# Nanobody against a Legionella ankyrin repeat protein: mutations at the interface

The residue that gives this site its character is an arginine. It sits on a helix of the target, an ankyrin repeat protein from Legionella, with nonpolar side chains on the same helical surface and several acidic residues close by. The binder is a nanobody, a single antibody domain that reaches its target mainly through three loops, CDR1, CDR2 and CDR3.

Target sequence: MYTRARFGKELKERVSFQEDIRKIAAWAHEVYIEGSPDQDVEFLRILLILNKMEDGPEFSICFKRLNEIADDLIAGKRNINMDY

Starting nanobody sequence: QVQLAETGGGLVQPGGARTLSCAASESIAELILIGWYRQAPGKPRELVAEIITSGGSRYGDSLKGRFTISRDNAANTVNLQMNNLAPEDTALYYCNAFSRSGGRVYEYWGQGTQVTVSS

Structure prediction before any mutation:
Amino acid sequence: MYTRARFGKELKERVSFQEDIRKIAAWAHEVYIEGSPDQDVEFLRILLILNKMEDGPEFSICFKRLNEIADDLIAGKRNINMDY
Amino acid sequence: QVQLAETGGGLVQPGGARTLSCAASESIAELILIGWYRQAPGKPRELVAEIITSGGSRYGDSLKGRFTISRDNAANTVNLQMNNLAPEDTALYYCNAFSRSGGRVYEYWGQGTQVTVSS
Repeated sequence: MYTRARFGKELKERVSFQEDIRKIAAWAHEVYIEGSPDQDVEFLRILLILNKMEDGPEFSICFKRLNEIADDLIAGKRNINMDY
Repeated sequence: QVQLAETGGGLVQPGGARTLSCAASESIAELILIGWYRQAPGKPRELVAEIITSGGSRYGDSLKGRFTISRDNAANTVNLQMNNLAPEDTALYYCNAFSRSGGRVYEYWGQGTQVTVSS
């Protein structure tokens, strides 16, 4: 089962080798389906925002910001800023 | 496309209470995530509270206990009860929601309702 910290570590790895944004977005969708994060409402919101990157370049988050989000998830930060 | 409409704003004295309502043009059961954000002049928008269909909720820092989010399925609204209001709660309060349709994620924002707390 995915925790915030596990997701953050994997996101950071995918960012480090510059994985296609659409593949990262599709992966966020797979985590959303598998995890069913009912008790972690913020993590659910984060997964929805990342999955939205699949829908067009206007929703893309740059690798620098994705790396920062990953670090925040690993560190267990609450109320992570998703407004970019 | 879902439309969100906020009501319940206005002028409130310090220590007062107010309930905001967010009405959705579609059933709130069809929304993944729905909640409230606020923005005061010159400040960034911040989370107030949000709730998912299964009942999980989340609150902005230091707001839990004073603010309570709830669903009203009969009225098809998501309500924010605000108690012990202070001038720092003065802001434009927005309803926000997510839905998923046809493999795509959609995000919606209302126009906002102003809450002003003044002595």

Numbering runs sequentially along each chain as shown, so nanobody positions do not follow the usual antibody schemes. The arginine is target Arg45. In the starting model, binder Glu50 and Glu107 form salt bridges with it, binder Tyr37 and Asn96 hydrogen-bond to it, and binder Leu33 and Phe98 pack against it. Around it lie target Val41, Leu48 and Ile49, which are nonpolar, and target Asp38, Glu42 and Asp55, which are acidic.

The structures and the outcomes below are all computed, and no experiment has yet checked any of them. Each round tries one or two mutations on the incumbent, the best design so far. A mutation is carried forward only if the new design replaces the incumbent.

1. Ile32 to Val, in CDR1. In the starting design, binder Ile32 packs against target Leu48. The way I see it, Ile32 to Val is a predicted non-event for binding, and the incumbent stays. The new valine still packs against Leu48. The likely reason is that one branched nonpolar side chain replaces another, only slightly smaller, so the contact keeps its nature.

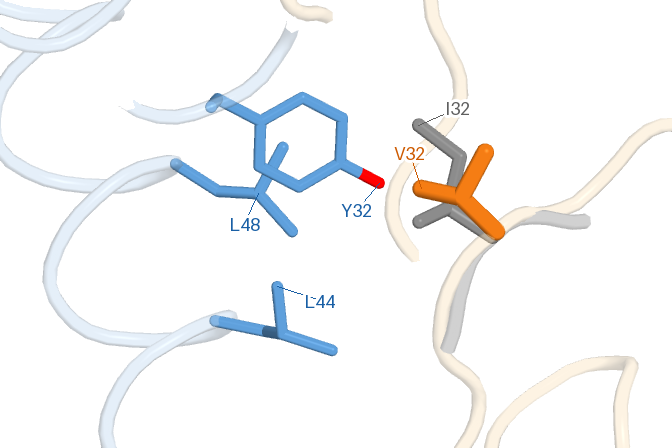
Close-up of Ile32 to Val in the binder, with the old side chain in gray, the new one in orange and target residues Tyr32, Leu44 and Leu48 in blue. In every panel, a dashed line is a polar contact in that particular model; the description keeps to bonds found in a majority of the models.

2. Leu33 to Phe, also in CDR1. Binder Leu33 packs against target Arg45. It is Leu33 to Phe that is being evaluated, and the resulting binder is predicted to be a far looser binder of the target than the incumbent, which stays. The model does not settle on a placement for the variant, so there are no new contacts to read. Phenylalanine is bulkier than leucine, and crowding is a possible reason, but the model cannot confirm it.

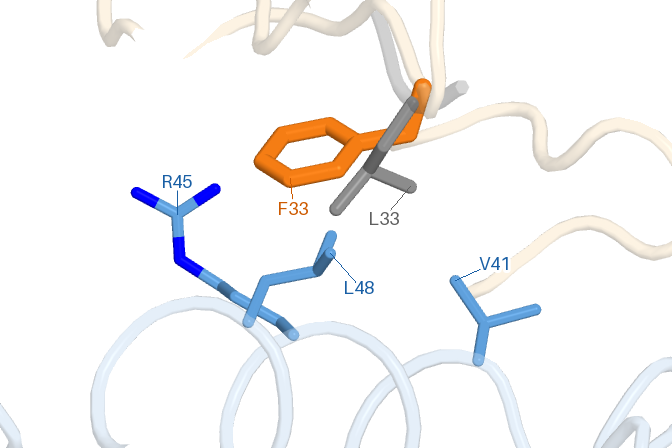
Close-up of Leu33 to Phe in the binder, laid onto the earlier design's pose, with target residues Val41, Arg45 and Leu48.

3. Asn96 to Leu, in CDR3. Binder Asn96 hydrogen-bonds to target Arg45. With Asn96 to Leu, the predicted association of this binder with the target seems to deteriorate, and the incumbent stays. Again the variant has no reliable modelled position. A leucine side chain cannot form hydrogen bonds, so losing the polar link to Arg45 is a plausible cause.

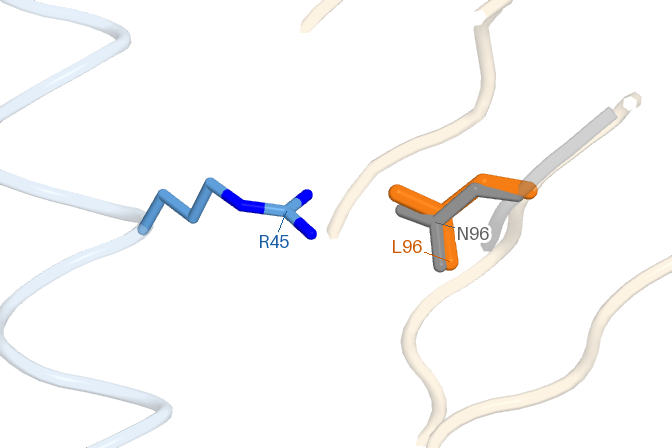
Close-up of Asn96 to Leu in the binder, laid onto the earlier design's pose, with target residue Arg45.

4. Phe98 to Tyr, in CDR3. Binder Phe98 packs against target Arg45, Leu48 and Ile49. QC pass | mut Phe98 to Tyr | predicted affinity flag: FLAT. The incumbent stays. Tyr98 keeps Arg45 and Leu48 but no longer packs on Ile49. Elsewhere, the backbone of binder Val105 gains a hydrogen bond to target Lys52, while binder Glu107 loses its salt bridge with Arg45. Tyrosine keeps the aromatic ring, which probably explains why so little changes overall.

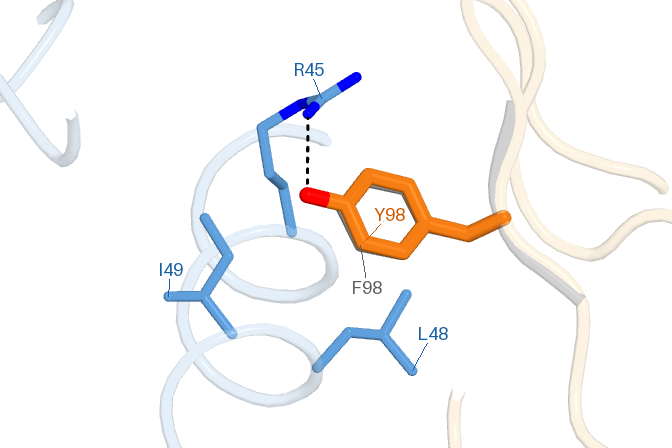
Close-up of Phe98 to Tyr in the binder, with target residues Arg45, Leu48 and Ile49.

5. Ile32 to Glu in CDR1, together with Gly56 to Asn in CDR2. Binder Ile32 packs against target Leu48, and binder Gly56 makes only marginal contact with target Val41. The way I see it, the pair is a predicted gain for binding, and both mutations are carried forward in a new incumbent. Glu32 hydrogen-bonds to target Tyr32 and still packs on Leu48. The Asn56 side chain hydrogen-bonds to the backbone of target Asp38. Binder Arg100 also shifts, packing on Leu48 instead of target His29. The added polar contacts may account for the gain, but this round cannot divide the credit between the two mutations.

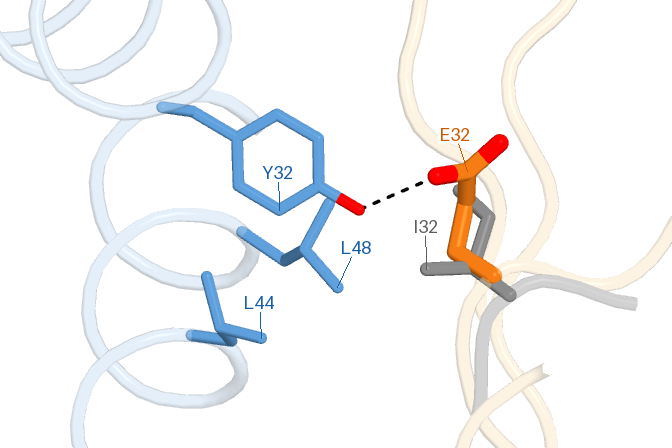
Close-up of Ile32 to Glu in the binder, with target residues Tyr32, Leu44 and Leu48.

6. Phe98 to Gly, in CDR3. Binder Phe98 packs against target Arg45, Leu48 and Ile49. It is Phe98 to Gly that is being evaluated, and the resulting binder is predicted to be a far looser binder of the target than the incumbent, which stays. No dependable arrangement of the variant emerges. Glycine has no side chain to fill the space of the aromatic ring, and that loss of nonpolar contact is the likely cause.

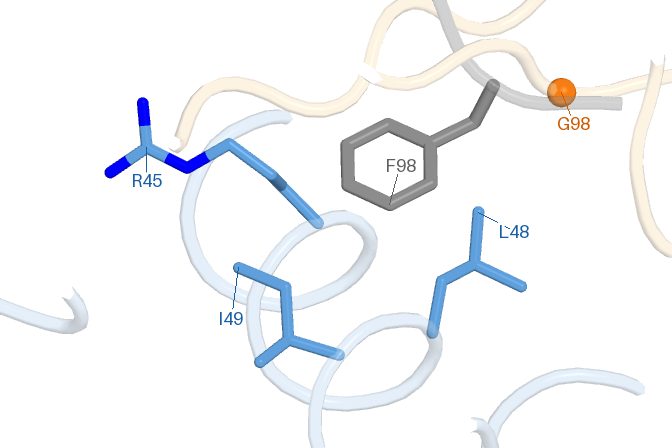
Close-up of Phe98 to Gly in the binder, with target residues Arg45, Leu48 and Ile49.

7. Glu50 to Tyr in CDR2, together with Phe98 to Asp in CDR3. Binder Glu50 packs on target Val41 and forms a salt bridge with target Arg45; binder Phe98 packs on Arg45, Leu48 and Ile49. With these two mutations, the predicted association of this binder with the target seems to deteriorate sharply, and the incumbent stays. The model gives no trustworthy contacts for either new residue. The double change removes an acid facing Arg45 and puts a charge where a nonpolar ring was. Either could be harmful, and the round does not separate them.

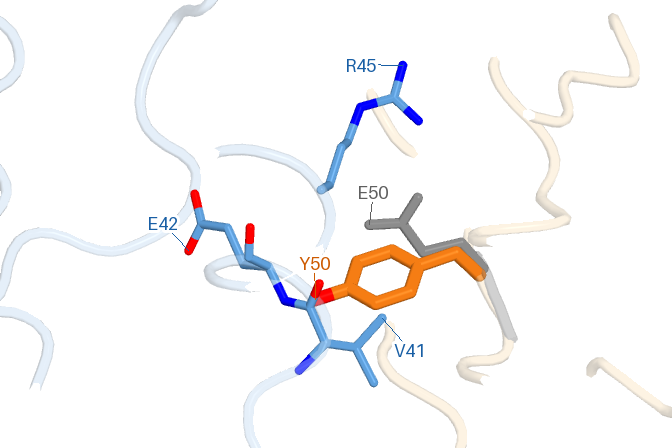
Close-up of Glu50 to Tyr in the binder, laid onto the earlier design's pose, with target residues Val41, Glu42 and Arg45.

8. Arg104 to Gln, in CDR3. Binder Arg104 forms a salt bridge with target Asp55. QC pass | mut Arg104 to Gln | predicted affinity flag: FLAT. The incumbent stays. Gln104 is uncharged and has only slight contact with Asp55, so the salt bridge is gone. The inference is that this charge pair adds little to the predicted binding; the contacts do not show why.

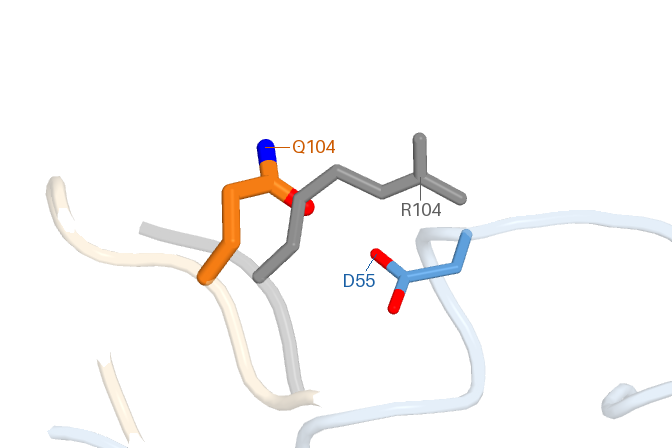
Close-up of Arg104 to Gln in the binder, with target residue Asp55.

9. Arg100 to Gly, in CDR3. In the incumbent, binder Arg100 hydrogen-bonds to target His29 and packs on target Tyr32 and Leu48. The way I see it, Arg100 to Gly is a large predicted loss for binding, and the incumbent stays. The variant cannot be placed with confidence. Glycine offers no side chain to cover His29, Tyr32 and Leu48, which is the likely reason.

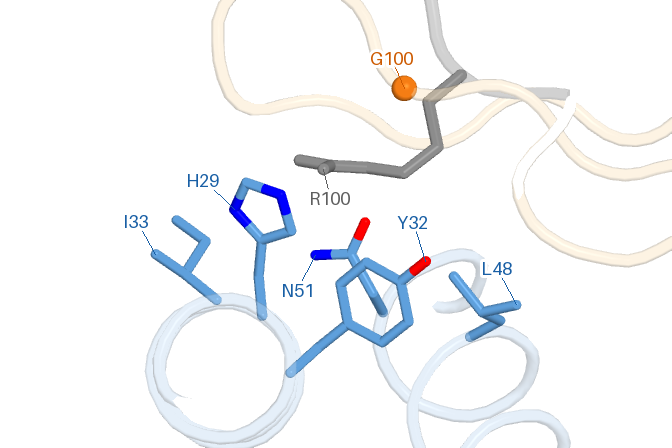
Close-up of Arg100 to Gly in the binder, with target residues His29, Tyr32, Ile33, Leu48 and Asn51.

10. Glu50 to Thr, in CDR2. Binder Glu50 packs on target Val41 and forms a salt bridge with target Arg45. It is Glu50 to Thr that is being evaluated, and the resulting binder is predicted to be a far looser binder of the target than the incumbent, which stays. The modelled position of the variant is too uncertain to interpret. Threonine is shorter and carries no charge, so the lost salt bridge with Arg45 is the probable cause.

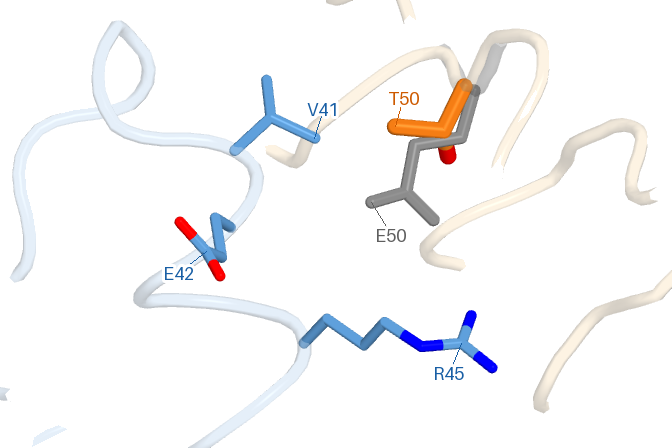
Close-up of Glu50 to Thr in the binder, laid onto the earlier design's pose, with target residues Val41, Glu42 and Arg45.

11. Arg58 to Glu, in CDR2. Binder Arg58 packs on target Val41 and Glu42, forms a salt bridge with Glu42 and hydrogen-bonds to target Asn79, but it also lies close to the like charge of target Arg45. With Arg58 to Glu, the predicted association of this binder with the target seems to improve greatly, and the mutation is carried forward in a new incumbent. Glu58 forms a salt bridge with target Arg78, its side chain hydrogen-bonds to the backbone of Val41 and Glu42, and it packs on Val41. It now sits near the like charges of target Asp40 and Glu42. Binder Glu50 gains packing on Arg45, while Leu33 loses Leu48, Tyr37 loses its packing on Arg45, and Asn96 loses its hydrogen bond to Arg45. A likely contributor is the removal of a positive charge from the neighborhood of Arg45.

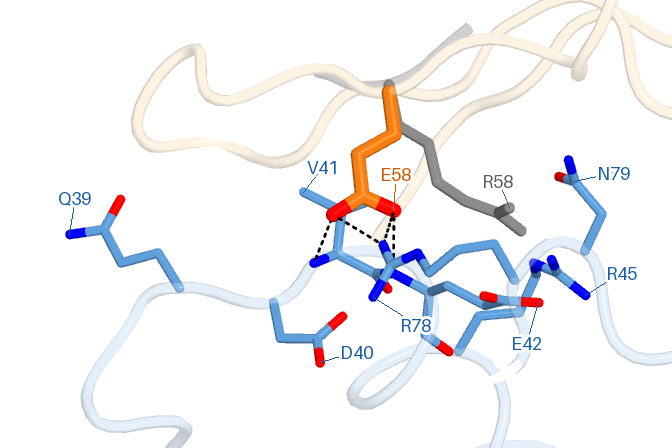
Close-up of Arg58 to Glu in the binder, with target residues Gln39, Asp40, Val41, Glu42, Arg45, Arg78 and Asn79.

12. Ile52 to Met, together with Asn56 to Ser, both in CDR2. Binder Ile52 packs on target Val41; the binder Asn56 side chain hydrogen-bonds to the backbone of target Gln39 and packs on that residue. QC pass | mut Ile52 to Met, Asn56 to Ser | predicted affinity flag: DOWN. The incumbent stays. Met52 packs on Val41 and adds target Leu44. The Ser56 side chain hydrogen-bonds to the backbone of target Pro37 and packs on Asp38, giving up Gln39. Serine's shorter reach may matter, but the two effects cannot be told apart.

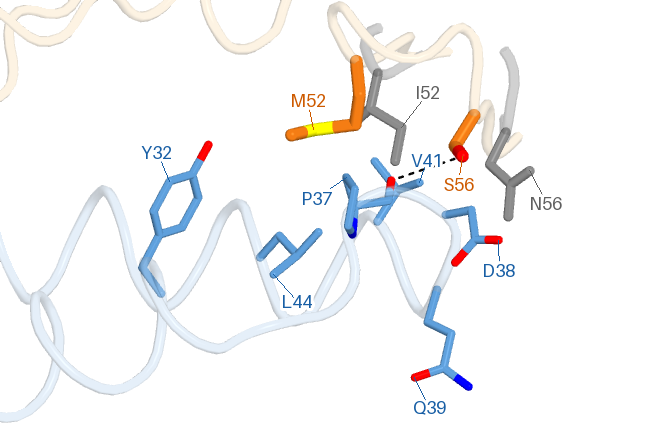
Close-up of Asn56 to Ser and Ile52 to Met in the binder, with target residues Tyr32, Pro37, Asp38, Gln39, Val41 and Leu44.

13. Ser57 to Tyr in CDR2, together with Arg100 to Phe in CDR3. Binder Ser57 only grazes target Val41; binder Arg100 hydrogen-bonds to target His29 and packs on Tyr32 and Leu48. The way I see it, the pair is a predicted loss for binding, and the incumbent stays. Tyr57 finds no lasting contact, and Phe100 packs on His29 alone. Nearby, binder Tyr59 packs on Gln39, Asp61 forms a salt bridge with Arg78, and Leu63 packs on Asn79. In exchange, Asn56 loses its packing on Gln39, and Glu58 loses its hydrogen bond to the Val41 backbone and its closeness to Asp40. The reduced cover at position 100 may contribute, though the round does not isolate it.

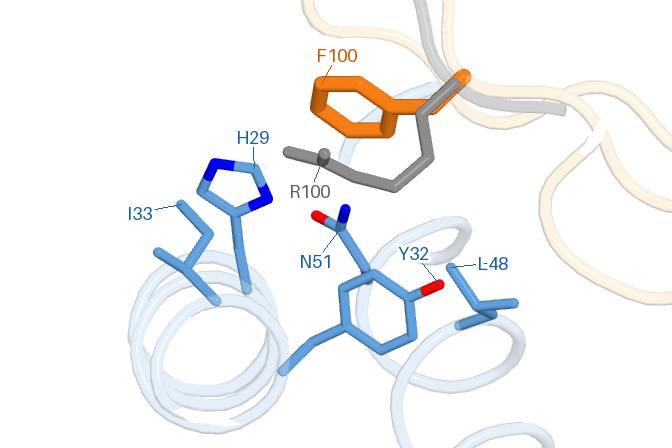
Close-up of Arg100 to Phe in the binder, with target residues His29, Tyr32, Ile33, Leu48 and Asn51.

14. Arg100 to Met, in CDR3. Binder Arg100 hydrogen-bonds to target His29 and packs on target Tyr32 and Leu48. It is Arg100 to Met that is being evaluated, and the resulting binder is predicted to be a tighter binder of the target than the incumbent. Met100 is carried forward. It packs on His29 and Tyr32, without the hydrogen bond or the Leu48 contact. A long, flexible, nonpolar side chain may suit these two rings better than a charged one, although the contact list alone does not explain a gain.

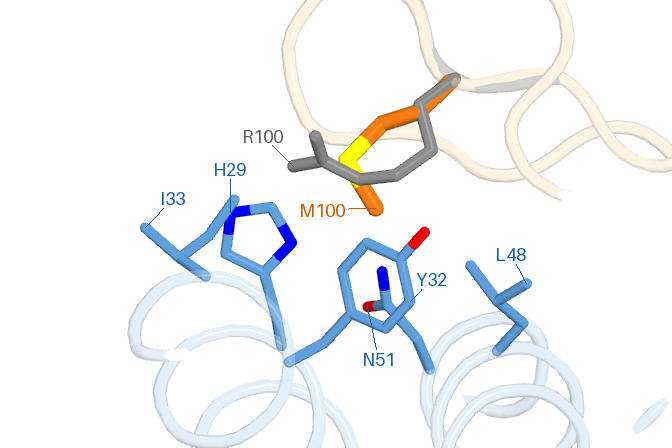
Close-up of Arg100 to Met in the binder, with target residues His29, Tyr32, Ile33, Leu48 and Asn51.

15. Glu50 to Gln, in CDR2. Binder Glu50 packs on target Val41 and Arg45 and forms a salt bridge with Arg45. With Glu50 to Gln, the predicted association of this binder with the target seems to deteriorate sharply, and the incumbent stays. Gln50 keeps only its packing on Val41, while binder Glu58 gains packing on target Glu42. Glutamine is nearly the same size as glutamate but neutral, which points to the negative charge facing Arg45 as the feature that matters.

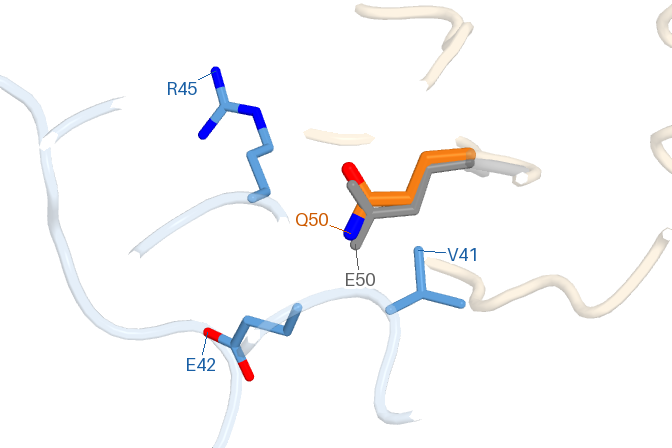
Close-up of Glu50 to Gln in the binder, with target residues Val41, Glu42 and Arg45.

16. Glu32 to Leu, in CDR1. Binder Glu32 hydrogen-bonds to target Tyr32 and packs on it. QC pass | mut Glu32 to Leu | predicted affinity flag: DOWN. The incumbent stays. Leu32 packs on Tyr32 and Leu48 but cannot keep the side-chain hydrogen bond, and binder Asn56 loses its packing on target Gln39. The lost polar contact with Tyr32 is the likely reason, since the nonpolar contact actually widens.

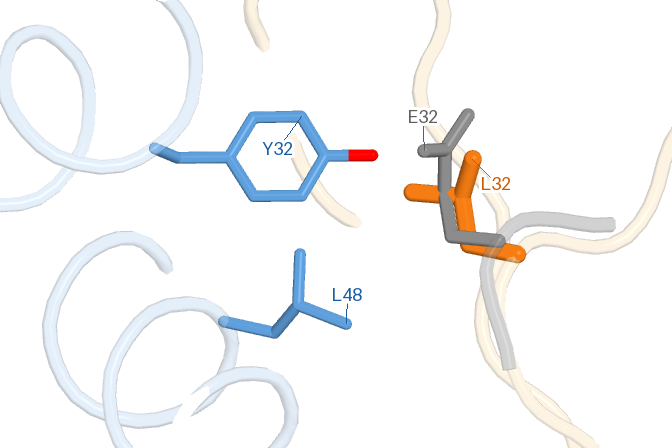
Close-up of Glu32 to Leu in the binder, with target residues Tyr32 and Leu48.

17. Glu50 to Tyr in CDR2, together with Val105 to Ala in CDR3. Binder Glu50 packs on target Val41 and Arg45 and forms a salt bridge with Arg45; binder Val105 packs on target Leu48, Asn51 and Lys52. The way I see it, the pair is a large predicted loss for binding, and the incumbent stays. Tyr50 packs on Arg45 without a salt bridge. Ala105 keeps Leu48 and Asn51, and its backbone hydrogen-bonds to Asn51. Binder Leu33 gains Leu48 and Leu47 gains Arg45, but Ile52 loses Leu44 and Glu58 loses its hydrogen bonds to the backbone of Val41 and Glu42. The missing charge at position 50 is a probable factor; the share due to Ala105 is unknown.

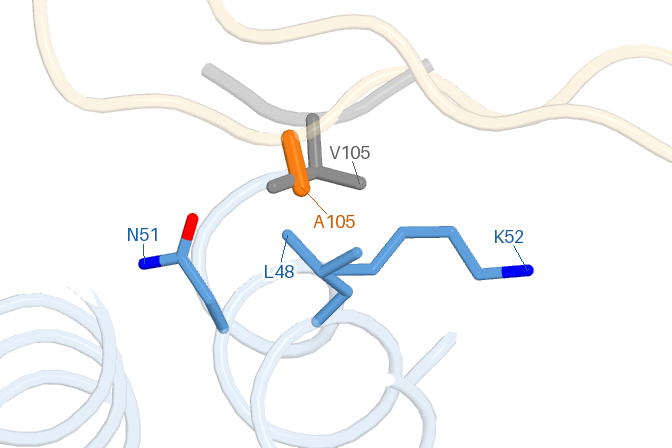
Close-up of Val105 to Ala in the binder, with target residues Leu48, Asn51 and Lys52.

18. Glu58 to Met, in CDR2. Binder Glu58 forms a salt bridge with target Arg78, hydrogen-bonds through its side chain to the backbone of target Val41 and Glu42, and packs on Val41, with the like charges of Asp40 and Glu42 nearby. It is Glu58 to Met that is being evaluated, and the resulting binder is predicted to be as tight a binder of the target as the incumbent, which stays. Met58 packs on Glu42, Arg78 and Asn79, and binder Ile52 loses Leu44. Lost polar contacts may be offset by new packing and by relief from the nearby acids.

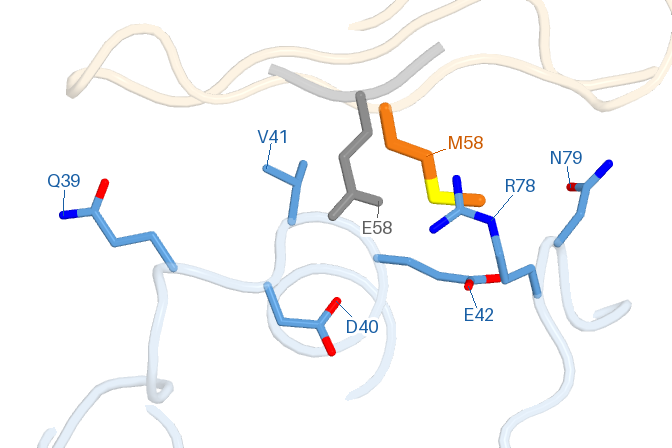
Close-up of Glu58 to Met in the binder, with target residues Gln39, Asp40, Val41, Glu42, Arg78 and Asn79.

19. Phe98 to Leu, in CDR3. Binder Phe98 packs on target Arg45, Leu48 and Ile49. With Phe98 to Leu, the predicted association of this binder with the target seems to deteriorate, and the incumbent stays. Leu98 packs only on Leu48. Binder Ile52 loses Leu44, and Glu58 loses its hydrogen bond to the Val41 backbone and its closeness to Asp40. Leucine is nonpolar but smaller and not aromatic, so it probably covers this patch less well.

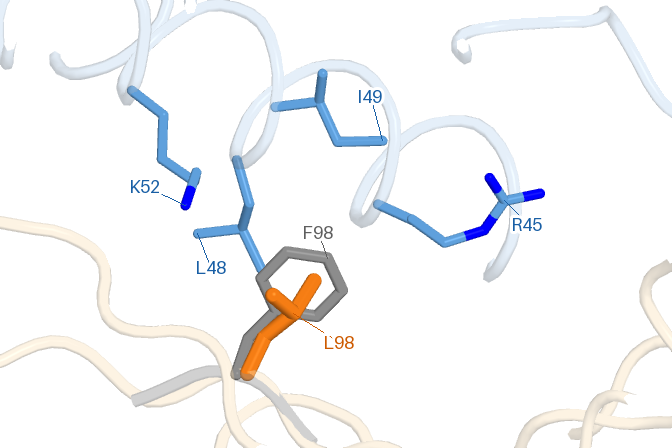
Close-up of Phe98 to Leu in the binder, with target residues Arg45, Leu48, Ile49 and Lys52.

The overall best is the design from round 14. It carries Ile32 to Glu, Gly56 to Asn, Arg58 to Glu and Arg100 to Met, and is predicted to bind far better than the starting design.

Final nanobody sequence: QVQLAETGGGLVQPGGARTLSCAASESIAELELIGWYRQAPGKPRELVAEIITSGNSEYGDSLKGRFTISRDNAANTVNLQMNNLAPEDTALYYCNAFSMSGGRVYEYWGQGTQVTVSS

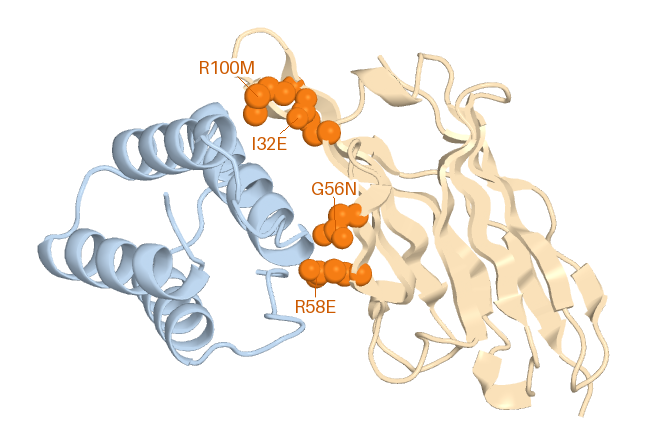
The whole final complex, with the target in pale blue, the binder in pale orange and the side chains that differ from the start as orange spheres.

What this target wants from a binder, as far as the predictions go, begins with an acid facing target Arg45. They favor glutamate at binder position 50: threonine and glutamine each cost a great deal alone, and tyrosine appears only in pairs that also fare far worse. Next comes a large aromatic side chain at position 98, over Arg45, Leu48 and Ile49. Phenylalanine and tyrosine do about equally well, leucine is weaker, and glycine is much weaker.

At position 100, beside target His29 and Tyr32, the predictions favor methionine over arginine and advise strongly against glycine. Phenylalanine was tried only alongside another mutation, so its own effect stays open. At position 58, the advice is to avoid a positive charge near Arg45 and Arg78. Glutamate and methionine do about equally well there, so a negative charge does not appear to be essential.

In CDR1, glutamate at position 32 is favored over leucine, probably for its hydrogen bond to target Tyr32. Leucine at position 33 is best left alone, given how badly phenylalanine fares. Asparagine at position 96 is favored over leucine in the starting design, but its hydrogen bond to Arg45 later disappears in a better design, so the reason is less certain.

Some positions remain unsettled. Asn56 arrived with a helpful partner and was replaced only in a pair, so its own value is unproven, as are the separate effects of changing Ile52 and Val105. Arg104 appears replaceable by glutamine despite its salt bridge with target Asp55. That is a useful caution: a contact visible in a model is not necessarily one on which the predicted binding depends.